# An antibody Fv against UPF0235 protein A2103_04590

The target is UPF0235 protein A2103_04590, from Gammaproteobacteria: MRSDNFYHWEKENLIVQVHAQPRAKRDEIAGVYDHALKVRIKAPPVDGKANDYLCRFLADQFEVPIRQVILKSGEHDRKKRFQIHAPQKLPKEISADDKQNRTR

The starting Fv pairs a heavy chain (HC) with a light chain (LC): VH: QVQLVQSGAEVKKPGSSVKVSCRASGGTFSISAISWVRQAPGQGLEWMGGISVFFDTAHYAQKFQGRVTITADASTSTAYMELSSLRSEDTAVYYCARGNVSIGGPVSLGFGHLAYWGQGTLVTVSS VL: AIRMTQSPSSVSASVGDRVTITCRASQSIKNKTAWYQQKPGKAPKLLIYSVSNLQSGVPSRFSGSGSGTDFTLTISSLQPEDFATYYCQQRRYNVVTFGPGTKVDIK

In silico complex, binder last:
């Protein structure tokens, strides 16, 4: 990718790099760090459970059904790539840039 | 300050079509979602559908699927609703509406709570 | 599709009365609710969003509560300007459904 951003748009799909921080006191989007969206979650760092929890949290934050949140890579890594189809809400860290959104 | 201004009242014959416009001002149109809601005389509110301008994607209530087309023109900040094959029971006031504008925080791209409403457009279908 | 019902369909009340309107969804809509006030000949006005958040400019005598499928709008002390029809709304799954409305009339 030519962009240094932690996200980009592929038509209606938001592709976002996430840095997961488990065992947090609260679930939250904690800004941008090292080219990733930092996401704190209360779940323990057990990959299967942490990944499921993270998907549910992202689905809630972007206001989409869980089936529209897809872990694309980083299943066993703290730095993960997600695809979010047609998000209905964007956190402040992500801009609604329109050029990449308009075409199929 | 967001304002929604709709086109004027129309009288139509059964079987024809109507296209109502909704011009938005005072907000970022490209990230808005515009809903269309109608109200027949003495009746409740009925959501017909809406358009996510950001995704250029319309969604329709099942009752209106096939008869309604909702579009948006970002260059004029205007949304449109076209209802075809008009019947007398389509006589109603047609409203456009949109959700709140978020400044400096999370951005809503979908159909949210409807904070801003147009003035309404009366469409009368009579022979 | 999610169906919404409201109760009562109408109520006659006096200035100063406490009025409670309930709304029920056919399945969970989480916190994806809103309440609207409509007076004759006017567009609806948003009162409450996301269960209990008061829209800017709405008097504090209006309040909302509930969760899941059952939601309530309360007017703690009815004022002359509150005689109107009230609608609940859900927006879960990016589809909007209104309740049938509750008319609040002066007694």

Numbering is sequential along each chain, with no antibody scheme applied. All structures and binding outcomes here rest on computed models rather than measurements.

The site is mostly loop. HC CDR-H3 hydrogen bonds, backbone to backbone, with target Q88 and L90, while CDR-H2 meets target W9, E12, A86, P87 and A96. The LC makes salt bridges to target D60 and E63.

## CDR-H3 and the light-chain edge

The first candidate combines HC G104R with LC R91Y. The glycine grazes target K92, and the arginine forms a salt bridge with target E63. Predicted binding is about the same, so the starting design stays. Neither new residue holds a steady contact. The salt bridge may be dispensable, though the two mutations could offset each other.

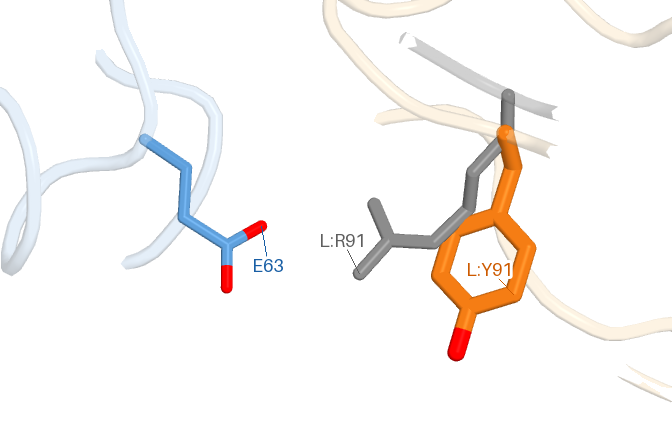
LC R91Y near target E63, with the old side chain gray, the new one orange and target residues blue. Dashes in these pictures mark polar contacts in a single prediction; only those that persist from model to model count as bonds in the text.

HC S108I replaces a serine that only brushes target Q88 and K89. The modelled interface improves, making this the best design so far. Isoleucine packs against K89, probably using the lysine's long aliphatic stem as a hydrophobic surface.

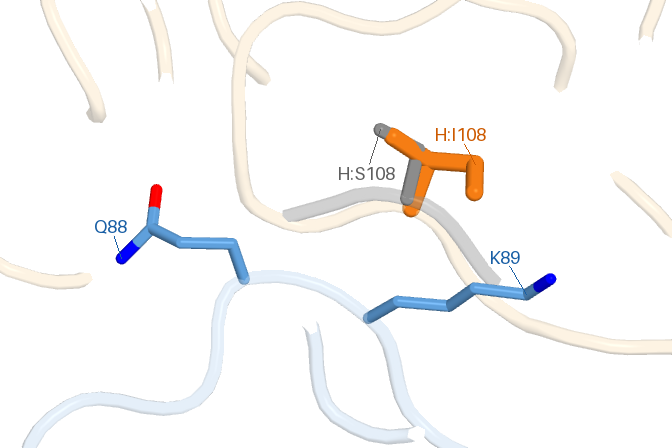
HC S108I with target Q88 and K89.

## The CDR-H2 aromatics and HC position 110

HC F54Y adds a hydroxyl to a ring that rests on target W9. This candidate is predicted to bind worse than the best design so far. Tyrosine packs on target A96 and D97 and hydrogen bonds to the D97 backbone, but leaves W9. The polar bond apparently does not repay the lost aromatic contact.

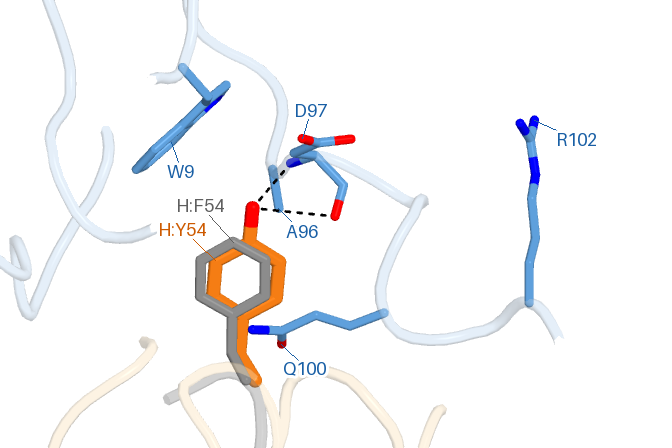
HC F54Y amid target W9, A96, D97, Q100 and R102.

HC G110D puts a side chain on a glycine whose backbone hydrogen bonds to that of target Q88. The modelled interface deteriorates sharply. Aspartate keeps the bond and packs on Q88, but brings its negative charge close to target E63. Repulsion may contribute, as may the loss of glycine's conformational freedom.

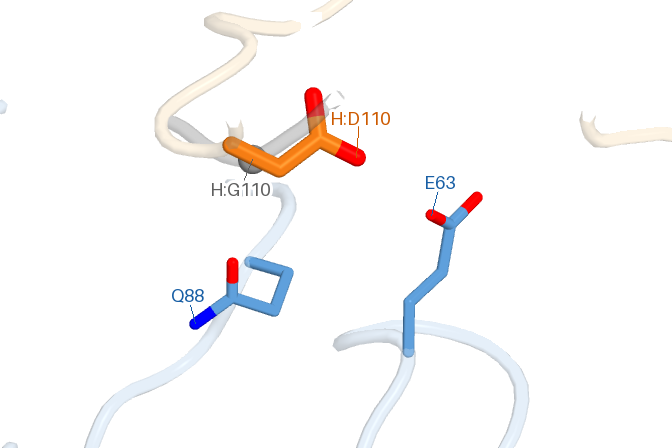
HC G110D with target E63 and Q88.

The next candidate pairs HC F55G with HC I108L. The phenylalanine lies against target E12, A86 and P87, and the isoleucine against K89. By the model, the pair is far less likely to bind, and the Fv cannot be placed with confidence. Removing a whole ring seems the larger disturbance, but the two effects are not separated.

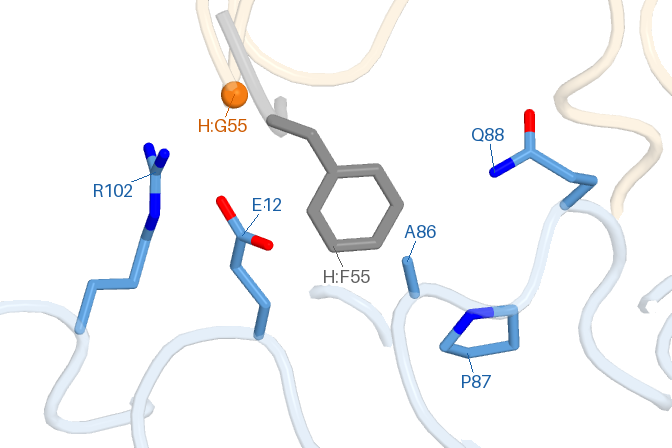
HC F55G, laid onto the earlier design's pose, with target E12, A86, P87, Q88 and R102.

HC G110P returns to the glycine bonded to the target Q88 backbone. Predicted binding is much worse, and no reliable pose emerges. Proline has no amide hydrogen and restricts the backbone, so this position plausibly needs glycine's small size or flexibility, regardless of charge.

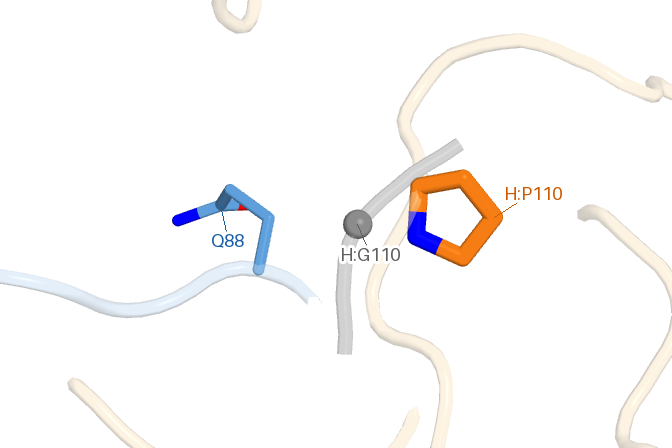
HC G110P beside target Q88.

## Around the edges of the site

HC T57A trims a threonine that hydrogen bonds to target E12 in the starting model but has no stable contact in the best design so far. The modelled interface is essentially unchanged, and the mutation is not kept. Alanine makes no steady contact either, suggesting the side chain matters little.

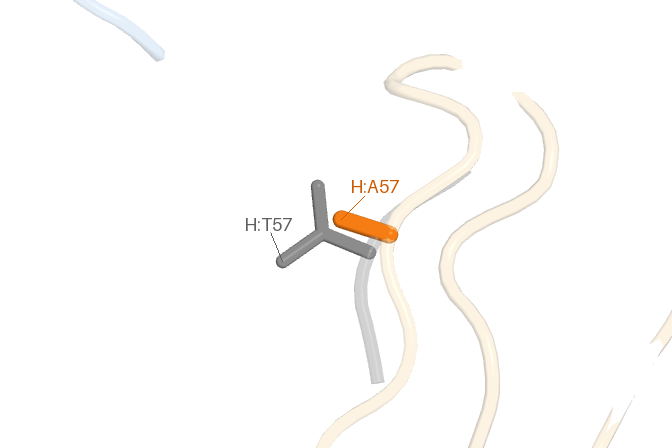
HC T57A, with no target residue close enough to draw.

HC P106T changes a CDR-H3 proline that packs on target K89. The candidate is predicted to bind much better and becomes the best design so far. Threonine only skims target K89, L90, P91 and K92, but neighbouring HC V107 now packs on L90. Releasing proline's constraint may let the loop settle more favorably, since threonine's own contacts hardly explain the gain.

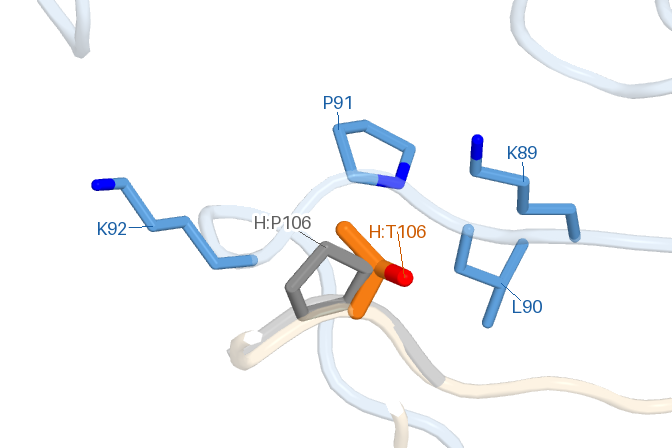
HC P106T alongside target K89, L90, P91 and K92.

HC D56M swaps out an aspartate with no lasting target contact. By the model, the candidate is about as likely to bind, and aspartate stays. Methionine also fails to engage, so its extra hydrophobic surface presumably goes unused.

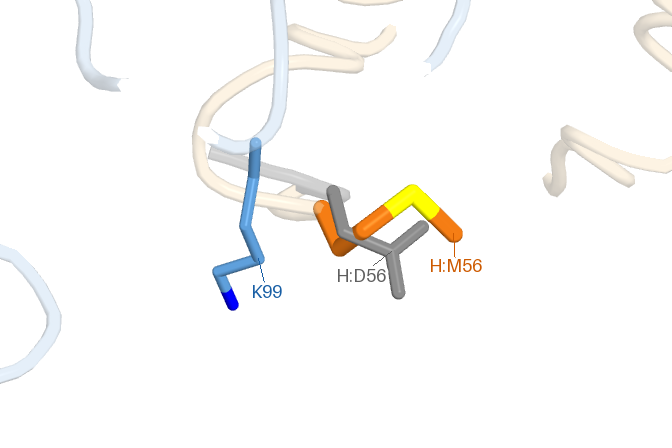
HC D56M near target K99.

LC N94Y replaces an asparagine that packs on and hydrogen bonds to target Q88. Predicted binding hardly moves, leaving the best design so far in place. Tyrosine packs on target P65 and Q88 and hydrogen bonds to Q68, which looks like an even trade.

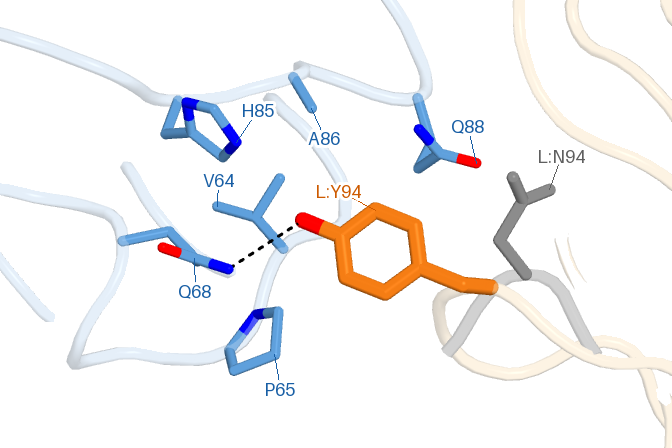
LC N94Y among target V64, P65, Q68, H85, A86 and Q88.

## Around target Q88 and W9

HC D56S and HC G110N come together, changing the aspartate that lacks a steady partner and the glycine bonded to target Q88. The modelled interface deteriorates greatly. Serine finds no stable contact, while asparagine packs on Q88 without the backbone bond. Position 110 is the likelier cause: all three replacements there fare badly, whether charged or neutral.

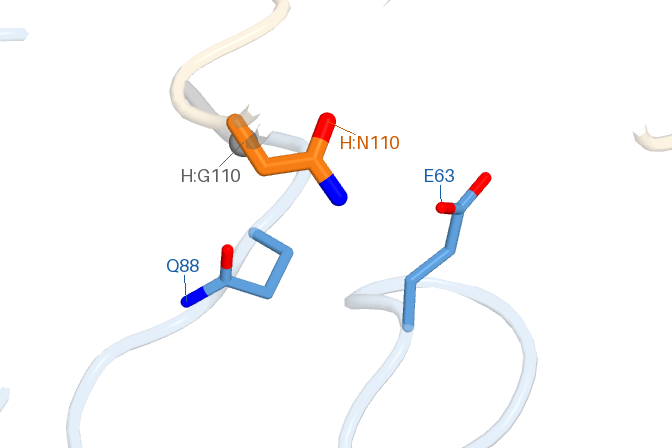
HC G110N with target E63 and Q88.

HC F54L removes a ring that now packs on target W9, A96 and R102. The candidate is less likely to bind, by the model. Leucine only grazes A96 and R102 and, like tyrosine, loses W9. Hydrophobicity alone seems insufficient without phenylalanine's fit against the tryptophan.

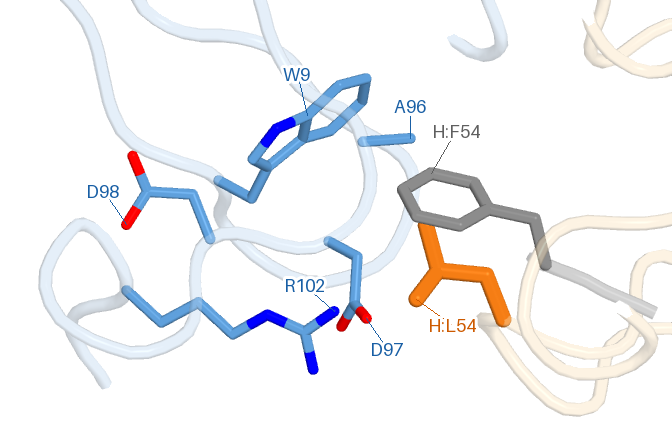
HC F54L with target W9, A96, D97, D98 and R102.

HC L109M is combined with LC R91H. The leucine packs on target Q88 and L90 and bonds to the Q88 backbone, while the arginine pairs with target E63. Predicted binding is worse. Methionine preserves leucine's contacts, but histidine makes no steady one, and LC K32 stops packing on E63. A looser hold on E63 could be responsible, yet the earlier candidate with LC R91Y loses the same salt bridge without a net cost, so methionine may also matter.

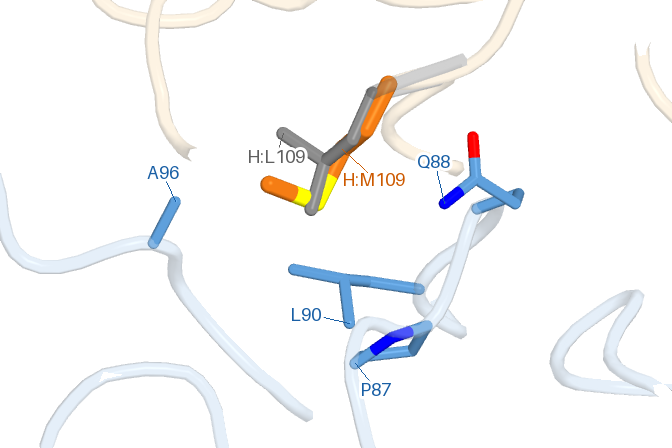
HC L109M with target P87, Q88, L90 and A96.

## CDR-H2 and the tip of CDR-H3

HC D56A shortens the aspartate that has no steady hold on the target. The modelled interface neither improves nor deteriorates appreciably, and the mutation is dropped. Alanine stays unengaged, as methionine and serine do, consistent with a position outside the working interface.

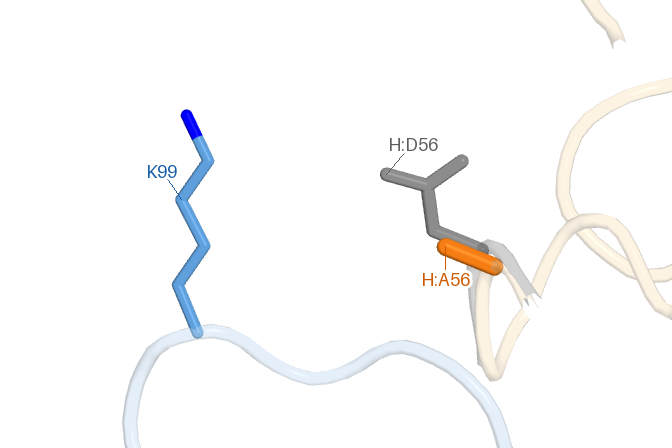
HC D56A near target K99.

HC F55T replaces the ring spanning target W9, E12, A86 and P87. This candidate is predicted to bind far worse. Threonine retains only E12 and is probably too small to cover the patch, which also fits the result for the glycine-containing pair.

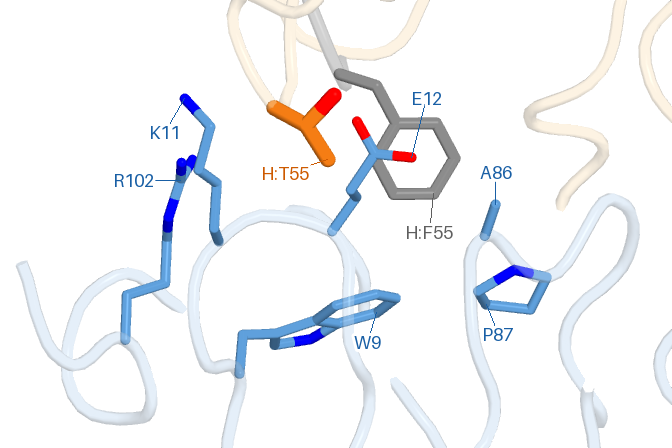
HC F55T with target W9, K11, E12, A86, P87 and R102.

HC G105Y enlarges a glycine in faint contact with target K92. The model rates it less likely to bind. Tyrosine does pack on K92, so the contacts do not explain the loss; perhaps the loop needs glycine to turn here.

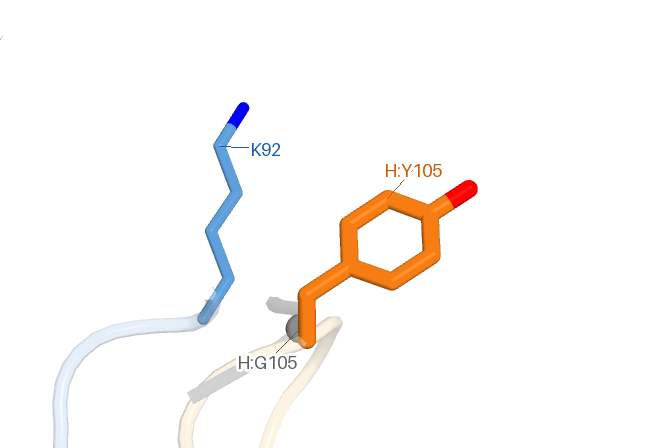
HC G105Y beside target K92.

HC S52I and HC F55Y alter a serine with no steady contact and the ring covering target W9, E12, A86 and P87. The modelled interface improves, and this becomes the best design so far. Isoleucine just reaches target Q88. Tyrosine keeps E12, A86 and P87 and adds a hydrogen bond to the P87 backbone, although its W9 contact and the packing of HC V107 on target L90 disappear. A retained ring with a satisfied hydroxyl is a plausible explanation, but neither mutation is tested alone.

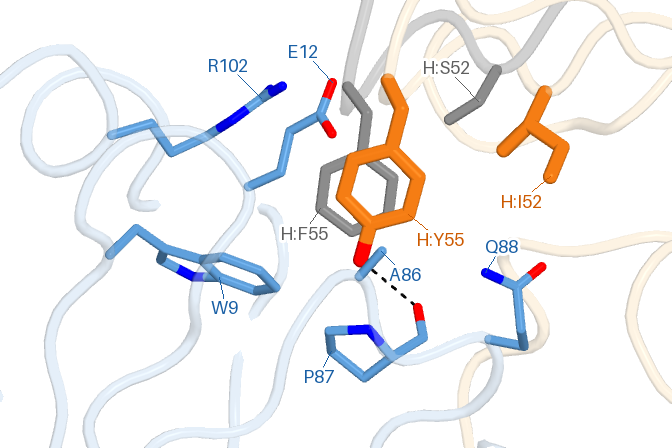
HC S52I and F55Y with target W9, E12, A86, P87, Q88 and R102.

## What the target wants

The best design overall carries HC S52I, F55Y, P106T and S108I, with the LC unchanged. It has a confidently modelled interface and is predicted to bind far better than the start: VH: QVQLVQSGAEVKKPGSSVKVSCRASGGTFSISAISWVRQAPGQGLEWMGGIIVFYDTAHYAQKFQGRVTITADASTSTAYMELSSLRSEDTAVYYCARGNVSIGGTVILGFGHLAYWGQGTLVTVSS VL: AIRMTQSPSSVSASVGDRVTITCRASQSIKNKTAWYQQKPGKAPKLLIYSVSNLQSGVPSRFSGSGSGTDFTLTISSLQPEDFATYYCQQRRYNVVTFGPGTKVDIK

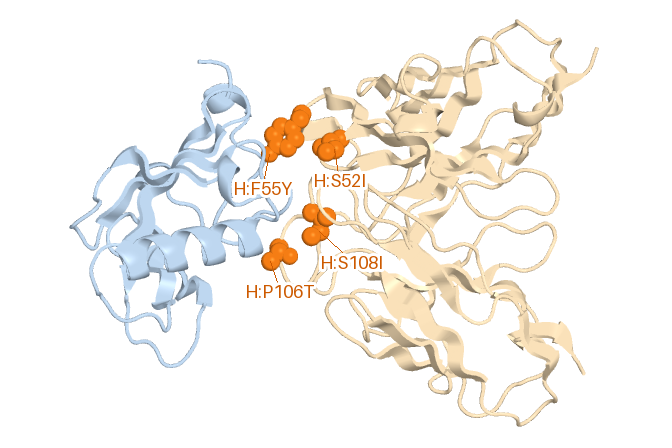
The final complex, with the target pale blue, the binder pale orange and side chains that differ from the start as orange spheres.

The predictions favor a CDR-H3 that lies backbone to backbone with the target, HC V107 bonding to L90 and HC L109 and G110 to Q88. They prefer threonine to proline at HC 106, isoleucine at HC 108 against target K89, and glycine at HC 105 and especially 110.

In CDR-H2, they favor two aromatics: phenylalanine at HC 54 against target W9, A96 and K99, and a ring at HC 55 over target E12, A86 and P87, best as tyrosine alongside HC I52. Basic LC residues complement the target's acids, K30 pairing with D60 and K32 and R91 with E63, though their individual value is unsettled. HC 56, HC 57 and LC 94 appear tolerant.

The changes to avoid, by these models, are replacing HC G110, shrinking HC 55, pulling HC 54 off target W9, and adding bulk at HC 105.